Designing a nanobody against a Mycoplasma Smr domain

A methionine on a target helix sits in the middle of this site, with a tyrosine about a turn along and a strand nearby. The target is an Smr domain-containing protein from Mycoplasma, possibly just one domain of it, and the binder is a 121-residue nanobody. Every structure and binding effect here is a computed estimate, and none has been measured.

Target sequence: MRKLDLHGLTESEAIGKIQMALYSFEQNYDDEIEIITGFGSGRLKAVLEDELYRSGFRWHHRNGNKGSYIITK

Starting nanobody: QVQLVETGGGLVQPGGSLRLSCAASGFTFSSEFMGWARQVPGKGLEWVSYISPGGFAAYQDSVKGRFTISRDNAKSTVYLQMNSLKPEDTAVYYCATVDPFDTSPSGGHSWGQGTQVTVSS

Here is the predicted structure of the unmutated complex.
């Protein structure tokens, strides 16, 4: 399972990486990916959840960790 | 073997424009995420822009609205159109293959030799 860890990125950089990772996920054979948003940025989480909703991907938090998104098709 | 060759750098006045080109070979270009990074004097390496195989682009905040990344898959070439250039854009610009899941500045990328862009009065 491929993992995108957004810690240490600026918000703009993180948004770009989210968009690229979801594009790649749509185009390949992976069954799932993880995106780790970290804590403290509600906007980044909102952007990610909106992108996931619009793309039709399903998701849940890893073991209740609200900073971790497990994403499936 | 992967080869990336950047061209189009130079000296330009503030407010000017340059177009960088990156000729790629040795891999399936149309399947790869591509990008531009820059080595700013005293600041290390920072990403500038990414482009997906299908043409979706992302930009660093400081260049958004001024720079445009594009690709021509038939020519195996990536472009960076740089408008409204500022002295802080002075850097060596590198073309790279990009792993969308690798957030380290140098991890998993293949890089060209770079092209110098200097923005000065």
């Amino acid at each position: 399972m491929r993992k995108l860890d957004l810690h240490g990125l600026t918000e703009s950089e993180a948004i770009g990486k989210i968009q690229m990772a979801l594009y790649s996920f749509e185009q390949n054979y992976d069954d799932e990916i993880e995106i780790i948003t970290g804590f403290g940025s509600g906007r980044l989480k909102a952007v990610l959840e909106d992108e996931l909703y619009r793309s039709g991907f399903r998701w849940h938090h890893r073991n209740g960790n609200k900073g971790s998104y497990i994403i499936t098709k | 073997q992967v080869q990336l060759v950047e061209t189009g750098g130079g000296l330009v006045q503030p407010g000017g424009s340059l177009r960088l080109s990156c000729a790629a070979s040795g891999f399936t270009f149309s399947s790869e995420f591509m990008g531009w990074a820059r080595q700013v004097p005293g600041k290390g390496l920072e990403w500038v822009s990414y482009i997906s195989p299908g043409g979706f682009a992302a930009y660093q905040d400081s260049v958004k609205g001024r720079f445009t990344i594009s690709r021509d898959n038939a020519k195996s070439t990536v472009y960076l159109q740089m408008n409204s250039l500022k002295p802080e854009d002075t850097a060596v610009y590198y073309c790279a293959t990009v792993d969308p899941f690798d957030t380290s500045p140098s991890g998993g990328h293949s890089w060209g030799q770079g092209t110098q862009v200097t923005v000065s009065s």

Numbering runs sequentially along each chain, with no antibody scheme. In the starting model, binder F33 (CDR1), Y50 and F56 (CDR2) and P100 (CDR3) surround target M20. Binder F33, S52 and F56 touch target Y23, while binder F101 reaches target R2, L4, A21 and I33. Each variant is built on and compared with the reference, meaning the best design so far.

1. With Y50->A + Y59->W + P100->F, the predicted interaction loses a great deal of strength against the reference. No reliable binding pose emerges. Binder Y50 and P100 both lie against target M20 in the reference, while Y59 has no steady contact. Removing one ring and enlarging the other plausibly spoils the fit around the methionine. The starting design remains the reference.

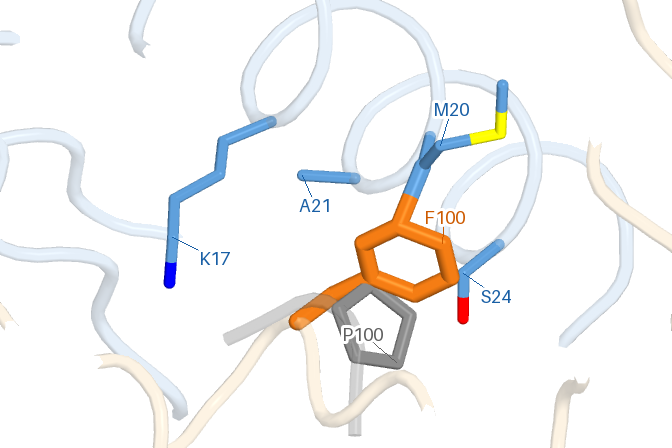
P100->F near target K17, M20, A21 and S24, with the old side chain in gray, the new one in orange and target residues in blue. These views use one predicted model apiece and draw its polar contacts as dashes; the text goes by what most predictions agree on, which may be fewer bonds.

2. For G54->D + A58->V + D102->S, predicted affinity improves. In CDR2, D54 packs against and hydrogen bonds to target Y23, which glycine only grazes. V58 rests on target Q19 and M20, where alanine only brushes G16 and M20. These gains seem to outweigh losses in CDR3: position 102 gives up its backbone hydrogen bond to target K17, D99 its salt bridge to R2, and T103 its contact with L9. All three substitutions carry forward.

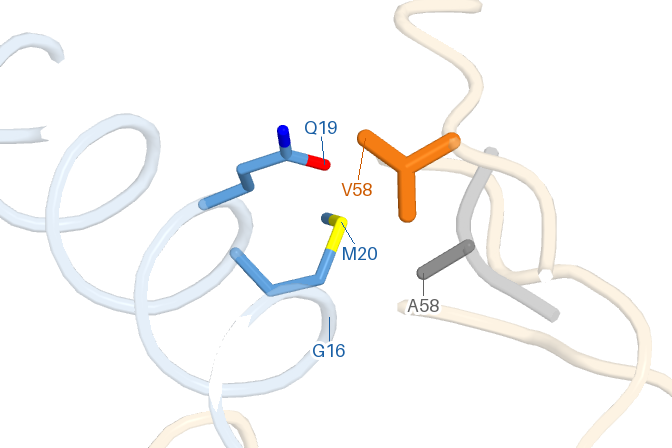
A58->V beside target G16, Q19 and M20.

3. The model says Y50->N + D54->Y weakens the interface. Binder N50 still touches target M20 but no longer reaches G16. Y54 packs against target Y23 without the aspartate's hydrogen bond, and binder F56 shifts from Y23 to Q19. Less coverage of the helix and a missing polar contact could both contribute, and the reference stays.

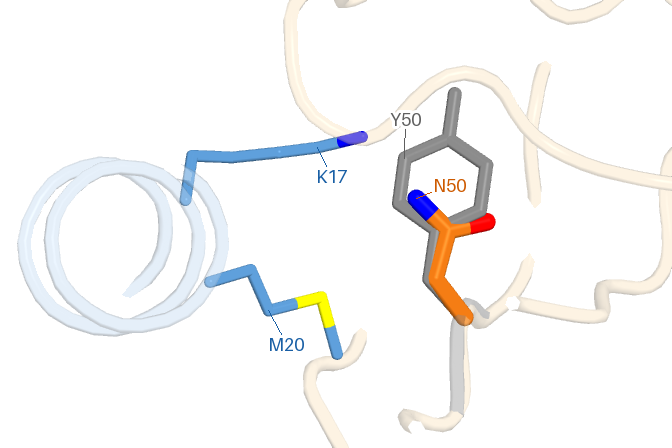
Y50->N near target K17 and M20, with the old binder laid onto the new pose.

4. The S52->N + D54->R + S102->T variant is predicted to bind far more weakly, and the model cannot place it reliably. Binder S52 and D54 both meet target Y23 in the reference, whereas S102 only skims K17. Two larger side chains may crowd the tyrosine, and arginine cannot accept a hydrogen bond as aspartate does. Nothing is kept.

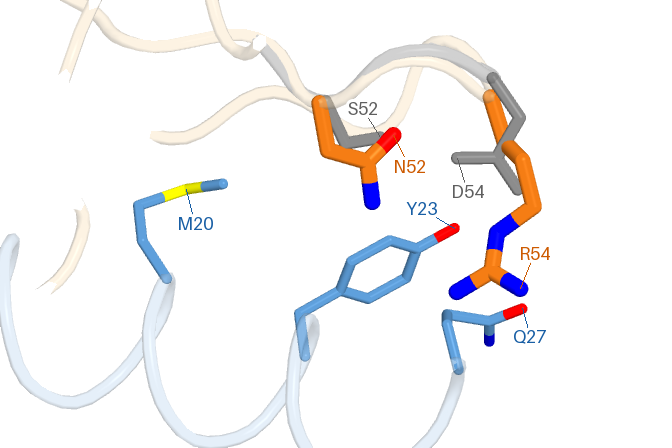
D54->R and S52->N near target M20, Y23 and Q27, with the variant laid onto the reference pose.

5. With F33->Y + S52->G + T103->F, expected affinity worsens. Binder Y33 keeps target M20 but loses S24, and G52 leaves Y23 and only grazes M20. F103 lies on target K17, where threonine touches D5. Elsewhere, binder D54 stops packing against Y23, and F101 loses K3 and L4. Both flanks of the site appear to loosen, so the reference holds.

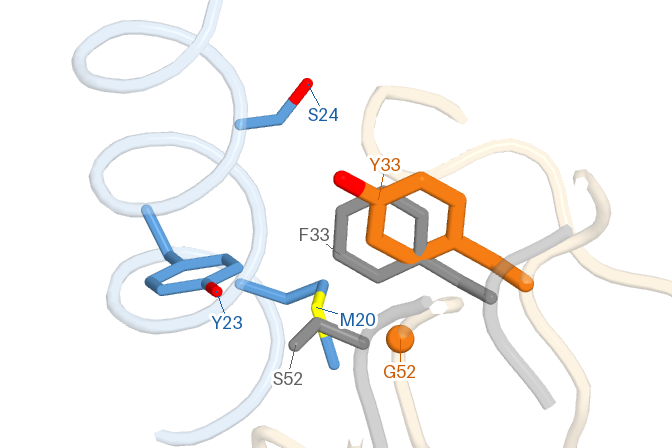
F33->Y and S52->G beside target M20, Y23 and S24.

6. In the model, D54->R + P100->V + S102->I weakens the interface. CDR3 gains contacts: V100 touches target A21 as well as M20, and I102 packs against K3 and D5, with a backbone-to-backbone hydrogen bond to K3. However, R54 finds no steady partner, binder S52 loses target Y23, and F101 trades L4 for S24. The gains apparently cannot make up for the looser hold on Y23, and the variant is dropped.

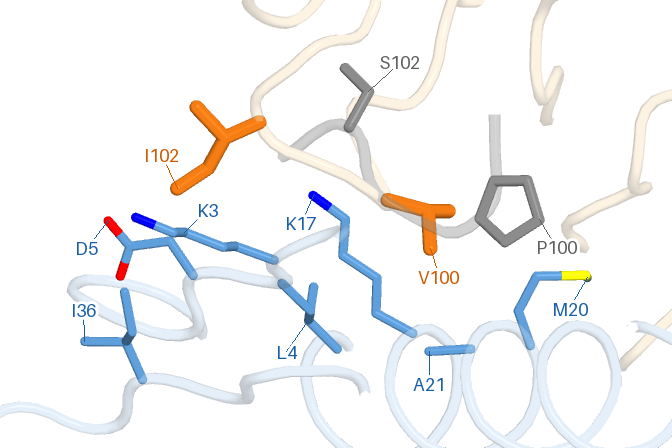
P100->V and S102->I among target K3, L4, D5, K17, M20 and A21.

7. The predicted interaction for D54->V + F101->E loses much of its strength, with no dependable pose. Valine cannot reproduce binder D54's hydrogen bond to target Y23. The reference F101 sits among target R2, K3, L4, A21 and I33. Glutamate might look attractive beside the two basic residues, but it would probably have to bury its charge against the nonpolar ones. The reference is unchanged.

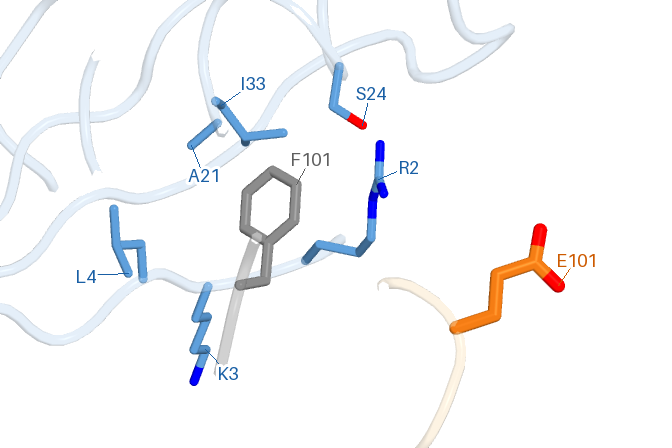
F101->E among target R2, K3, L4, A21, S24 and I33, with the variant laid onto the reference pose.

8. For F33->W + D99->N + S102->D, computed affinity improves. Binder W33 keeps target M20, adds Y23 and hydrogen bonds to S24, as suits a broader ring with an NH donor. N99 preserves the reference's backbone hydrogen bond to target K17, and the restored D102 makes one too. Binder V98 picks up M20 as V58 releases it. Tryptophan is an appealing explanation, though its effect is not isolated. This becomes the reference.

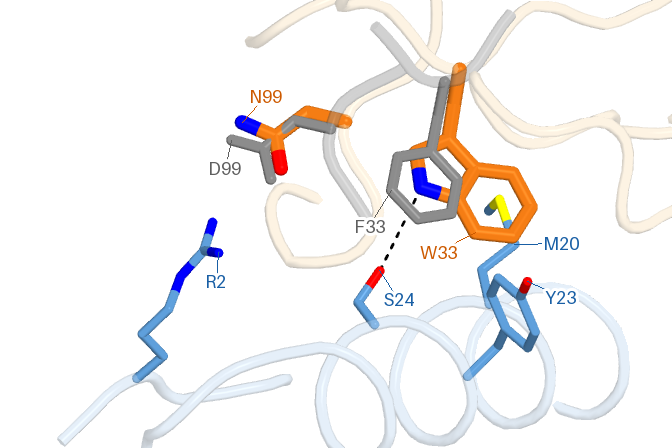
F33->W and D99->N near target R2, M20, Y23 and S24.

9. The model says T103->H + S104->D strengthens the interface. The contacts do not explain why. Binder T103 hydrogen bonds to the backbone of target D5 and touches K17, but H103 has no steady contact, and neither residue at 104 has one. Binder W33 even loses its hydrogen bond to S24. An effect on CDR3 shape or overall charge is possible, but that is a guess. Both substitutions carry forward.

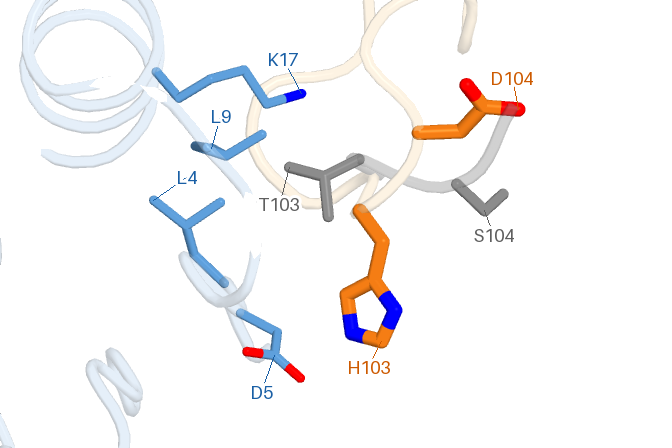
T103->H and S104->D near target L4, D5, L9 and K17.

10. The Y50->L + F56->M + D102->G variant falls far below the reference in predicted strength, and its placement is unreliable. Binder Y50 covers target G16 and M20, and F56 lies against Y23, while D102 by now only brushes L4. Leucine and methionine are hydrophobic, but may lack the flat faces this helix seems to suit. Glycine could also loosen CDR3. The variant is discarded.

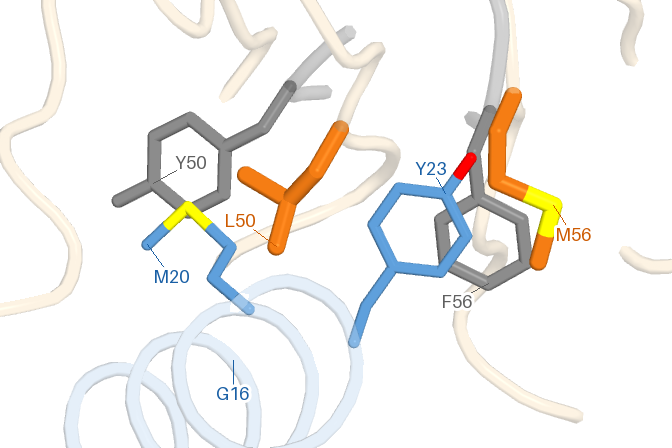
Y50->L and F56->M beside target G16, M20 and Y23.

11. With S52->A + F56->Y, predicted affinity stays about the same. Both binder positions pack against target Y23 before and after. This suggests that the serine hydroxyl is dispensable at 52 and that an extra hydroxyl is tolerated at 56, provided one side chain stays small and the other aromatic. The reference keeps S52 and F56.

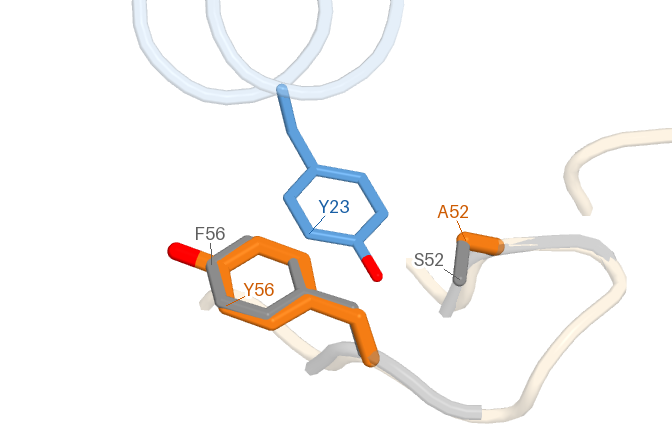
S52->A and F56->Y beside target Y23.

12. According to the model, W33->F + V58->Q + H103->T greatly weakens the interface. No trustworthy pose remains. The variant shrinks the binder ring that spans target M20 and Y23, and replaces the compact valine on target Q19 with a longer polar chain. Position 103 has no steady contact to lose. F33 and T103 both occur in earlier designs that dock, which casts some suspicion on Q58. None is retained.

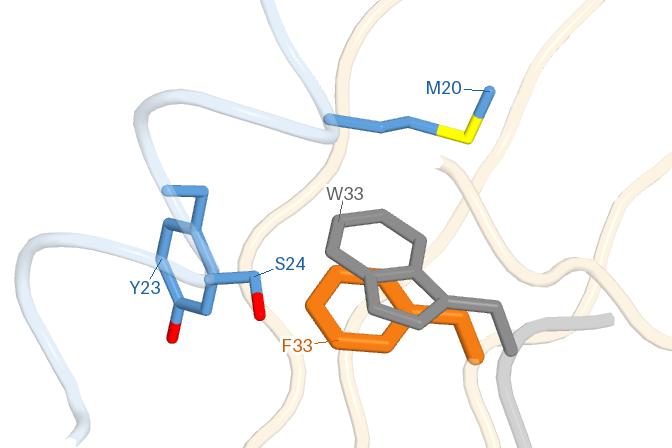
W33->F beside target M20, Y23 and S24.

13. The interaction predicted for Y50->W + S52->F + F101->Y is much weaker, and the model settles on no convincing arrangement. All three substitutions add bulk where the binder already touches the target: 50 at G16 and M20, 52 at Y23, and 101 at R2, K3, A21, S24 and I33. Crowding is a reasonable inference, though it cannot be pinned on one position. The reference stands.

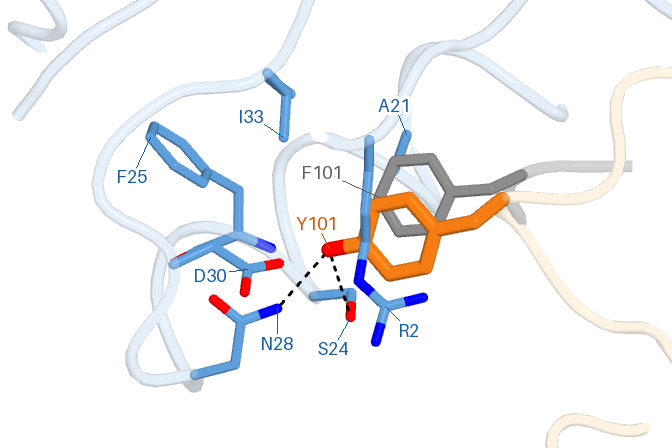
F101->Y among target R2, A21, S24, F25, N28, D30 and I33.

14. For W33->F + D102->S + H103->T, expected affinity worsens sharply. Binder F33 keeps target M20 but loses Y23. S102 gains a backbone hydrogen bond to target K17 and T103 touches L9, yet these do not rescue the design. The result fits a useful role for tryptophan, although it also undoes other substitutions from variants 8 and 9. Since Q58 is absent here, it need not explain the drop in variant 12. The reference stays.

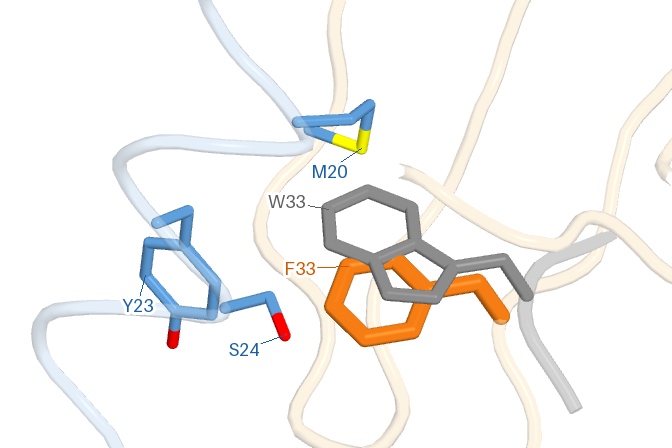
W33->F near target M20, Y23 and S24.

15. The model says D54->N + F101->L weakens the interface severely. Binder N54 keeps the hydrogen bond to target Y23 but stops packing against it. L101 retains only target R2, losing K3, A21, S24 and I33, while binder H103 gains packing and a hydrogen bond to the backbone at target H7. Leucine probably fails to fill the space between helix and strands, though the lost charge at 54 may matter too. Neither substitution is kept.

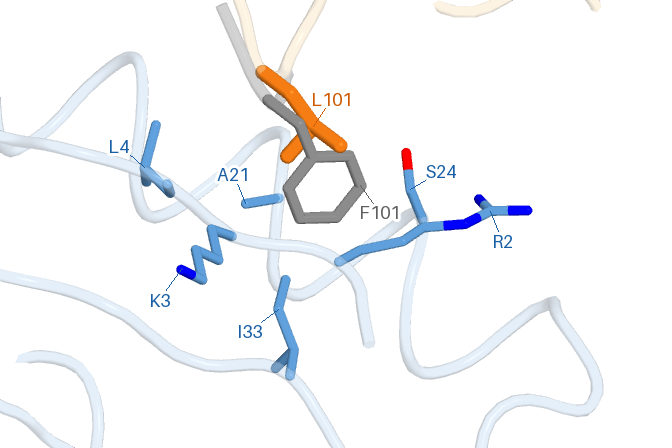
F101->L among target R2, K3, L4, A21, S24 and I33.

16. The V58->P + P100->E + D102->S variant loses a lot of predicted strength. Its contacts look respectable and do not account for so large a drop. Binder P58 still touches target Q19, E100 keeps M20 and S24 and adds A21, and both E100 and W33 hydrogen bond to S24. S102 makes a backbone hydrogen bond to K17, while F101 loses K3. Burying a charge beside M20, or moving proline from one loop to another, could carry a hidden cost. The reference holds.

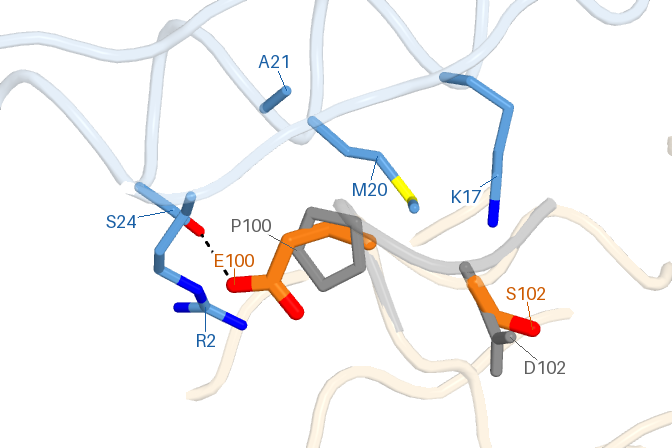
P100->E and D102->S near target R2, K17, M20, A21 and S24.

17. With S52->L + F101->E + P105->T, computed affinity worsens greatly, and no pose is credible. Leucine enlarges the small binder residue against target Y23, and glutamate again replaces the ring that reaches target A21 and I33. Binder P105 has no steady contact. Crowding and a buried charge would fit variants 4, 7 and 13, and this one is dropped as well.

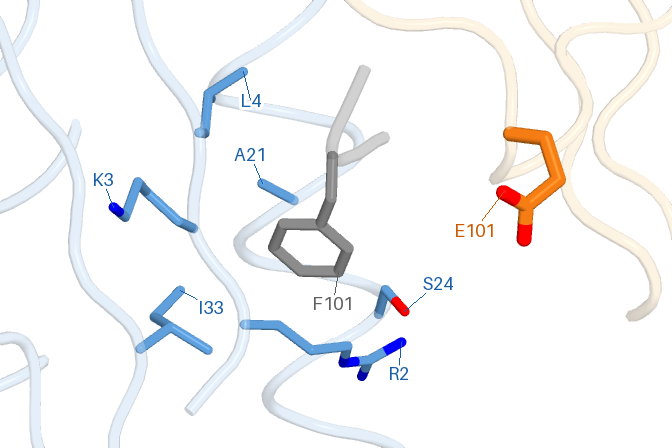
F101->E near target R2, K3, L4, A21, S24 and I33, with the variant laid onto the reference pose.

The best design overall is variant 9, which differs from the start by F33->W + G54->D + A58->V + D99->N + T103->H + S104->D. It is predicted to bind far better than the starting nanobody, with moderate confidence in the modelled interface.

Final nanobody: QVQLVETGGGLVQPGGSLRLSCAASGFTFSSEWMGWARQVPGKGLEWVSYISPDGFAVYQDSVKGRFTISRDNAKSTVYLQMNSLKPEDTAVYYCATVNPFDHDPSGGHSWGQGTQVTVSS

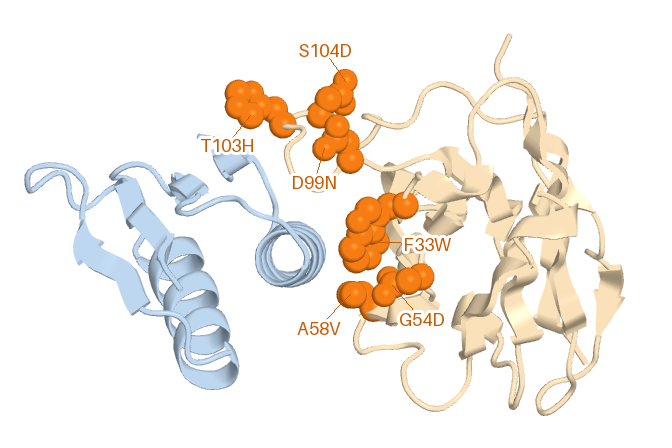
The whole final complex, with the target in pale blue, the binder in pale orange and side chains that differ from the start as orange spheres.

The predictions favor a binder that wraps target M20 and Y23 and puts a ring between the helix and strands. Every variant combines substitutions, so individual preferences remain inferences. Around M20, they favor tryptophan at binder 33, tyrosine at 50 and compact nonpolar V98 and P100. Around Y23, they favor serine or alanine at 52, aspartate at 54 for packing and a hydrogen bond, and phenylalanine or tyrosine at 56. Binder F101 supplies the ring against target R2, K3, A21, S24 and I33.

At the edges, binder V58 covers target Q19, framework W47 meets S12, E13 and G16, and N99 makes a backbone hydrogen bond to K17. Binder H103 and D104 are favored as a pair, without a clear contact to explain it. The predictions argue against bulk at 52, glutamate at 100 or 101, replacing Y50, D54 or F101, and trading the central packing for extra contacts on the periphery.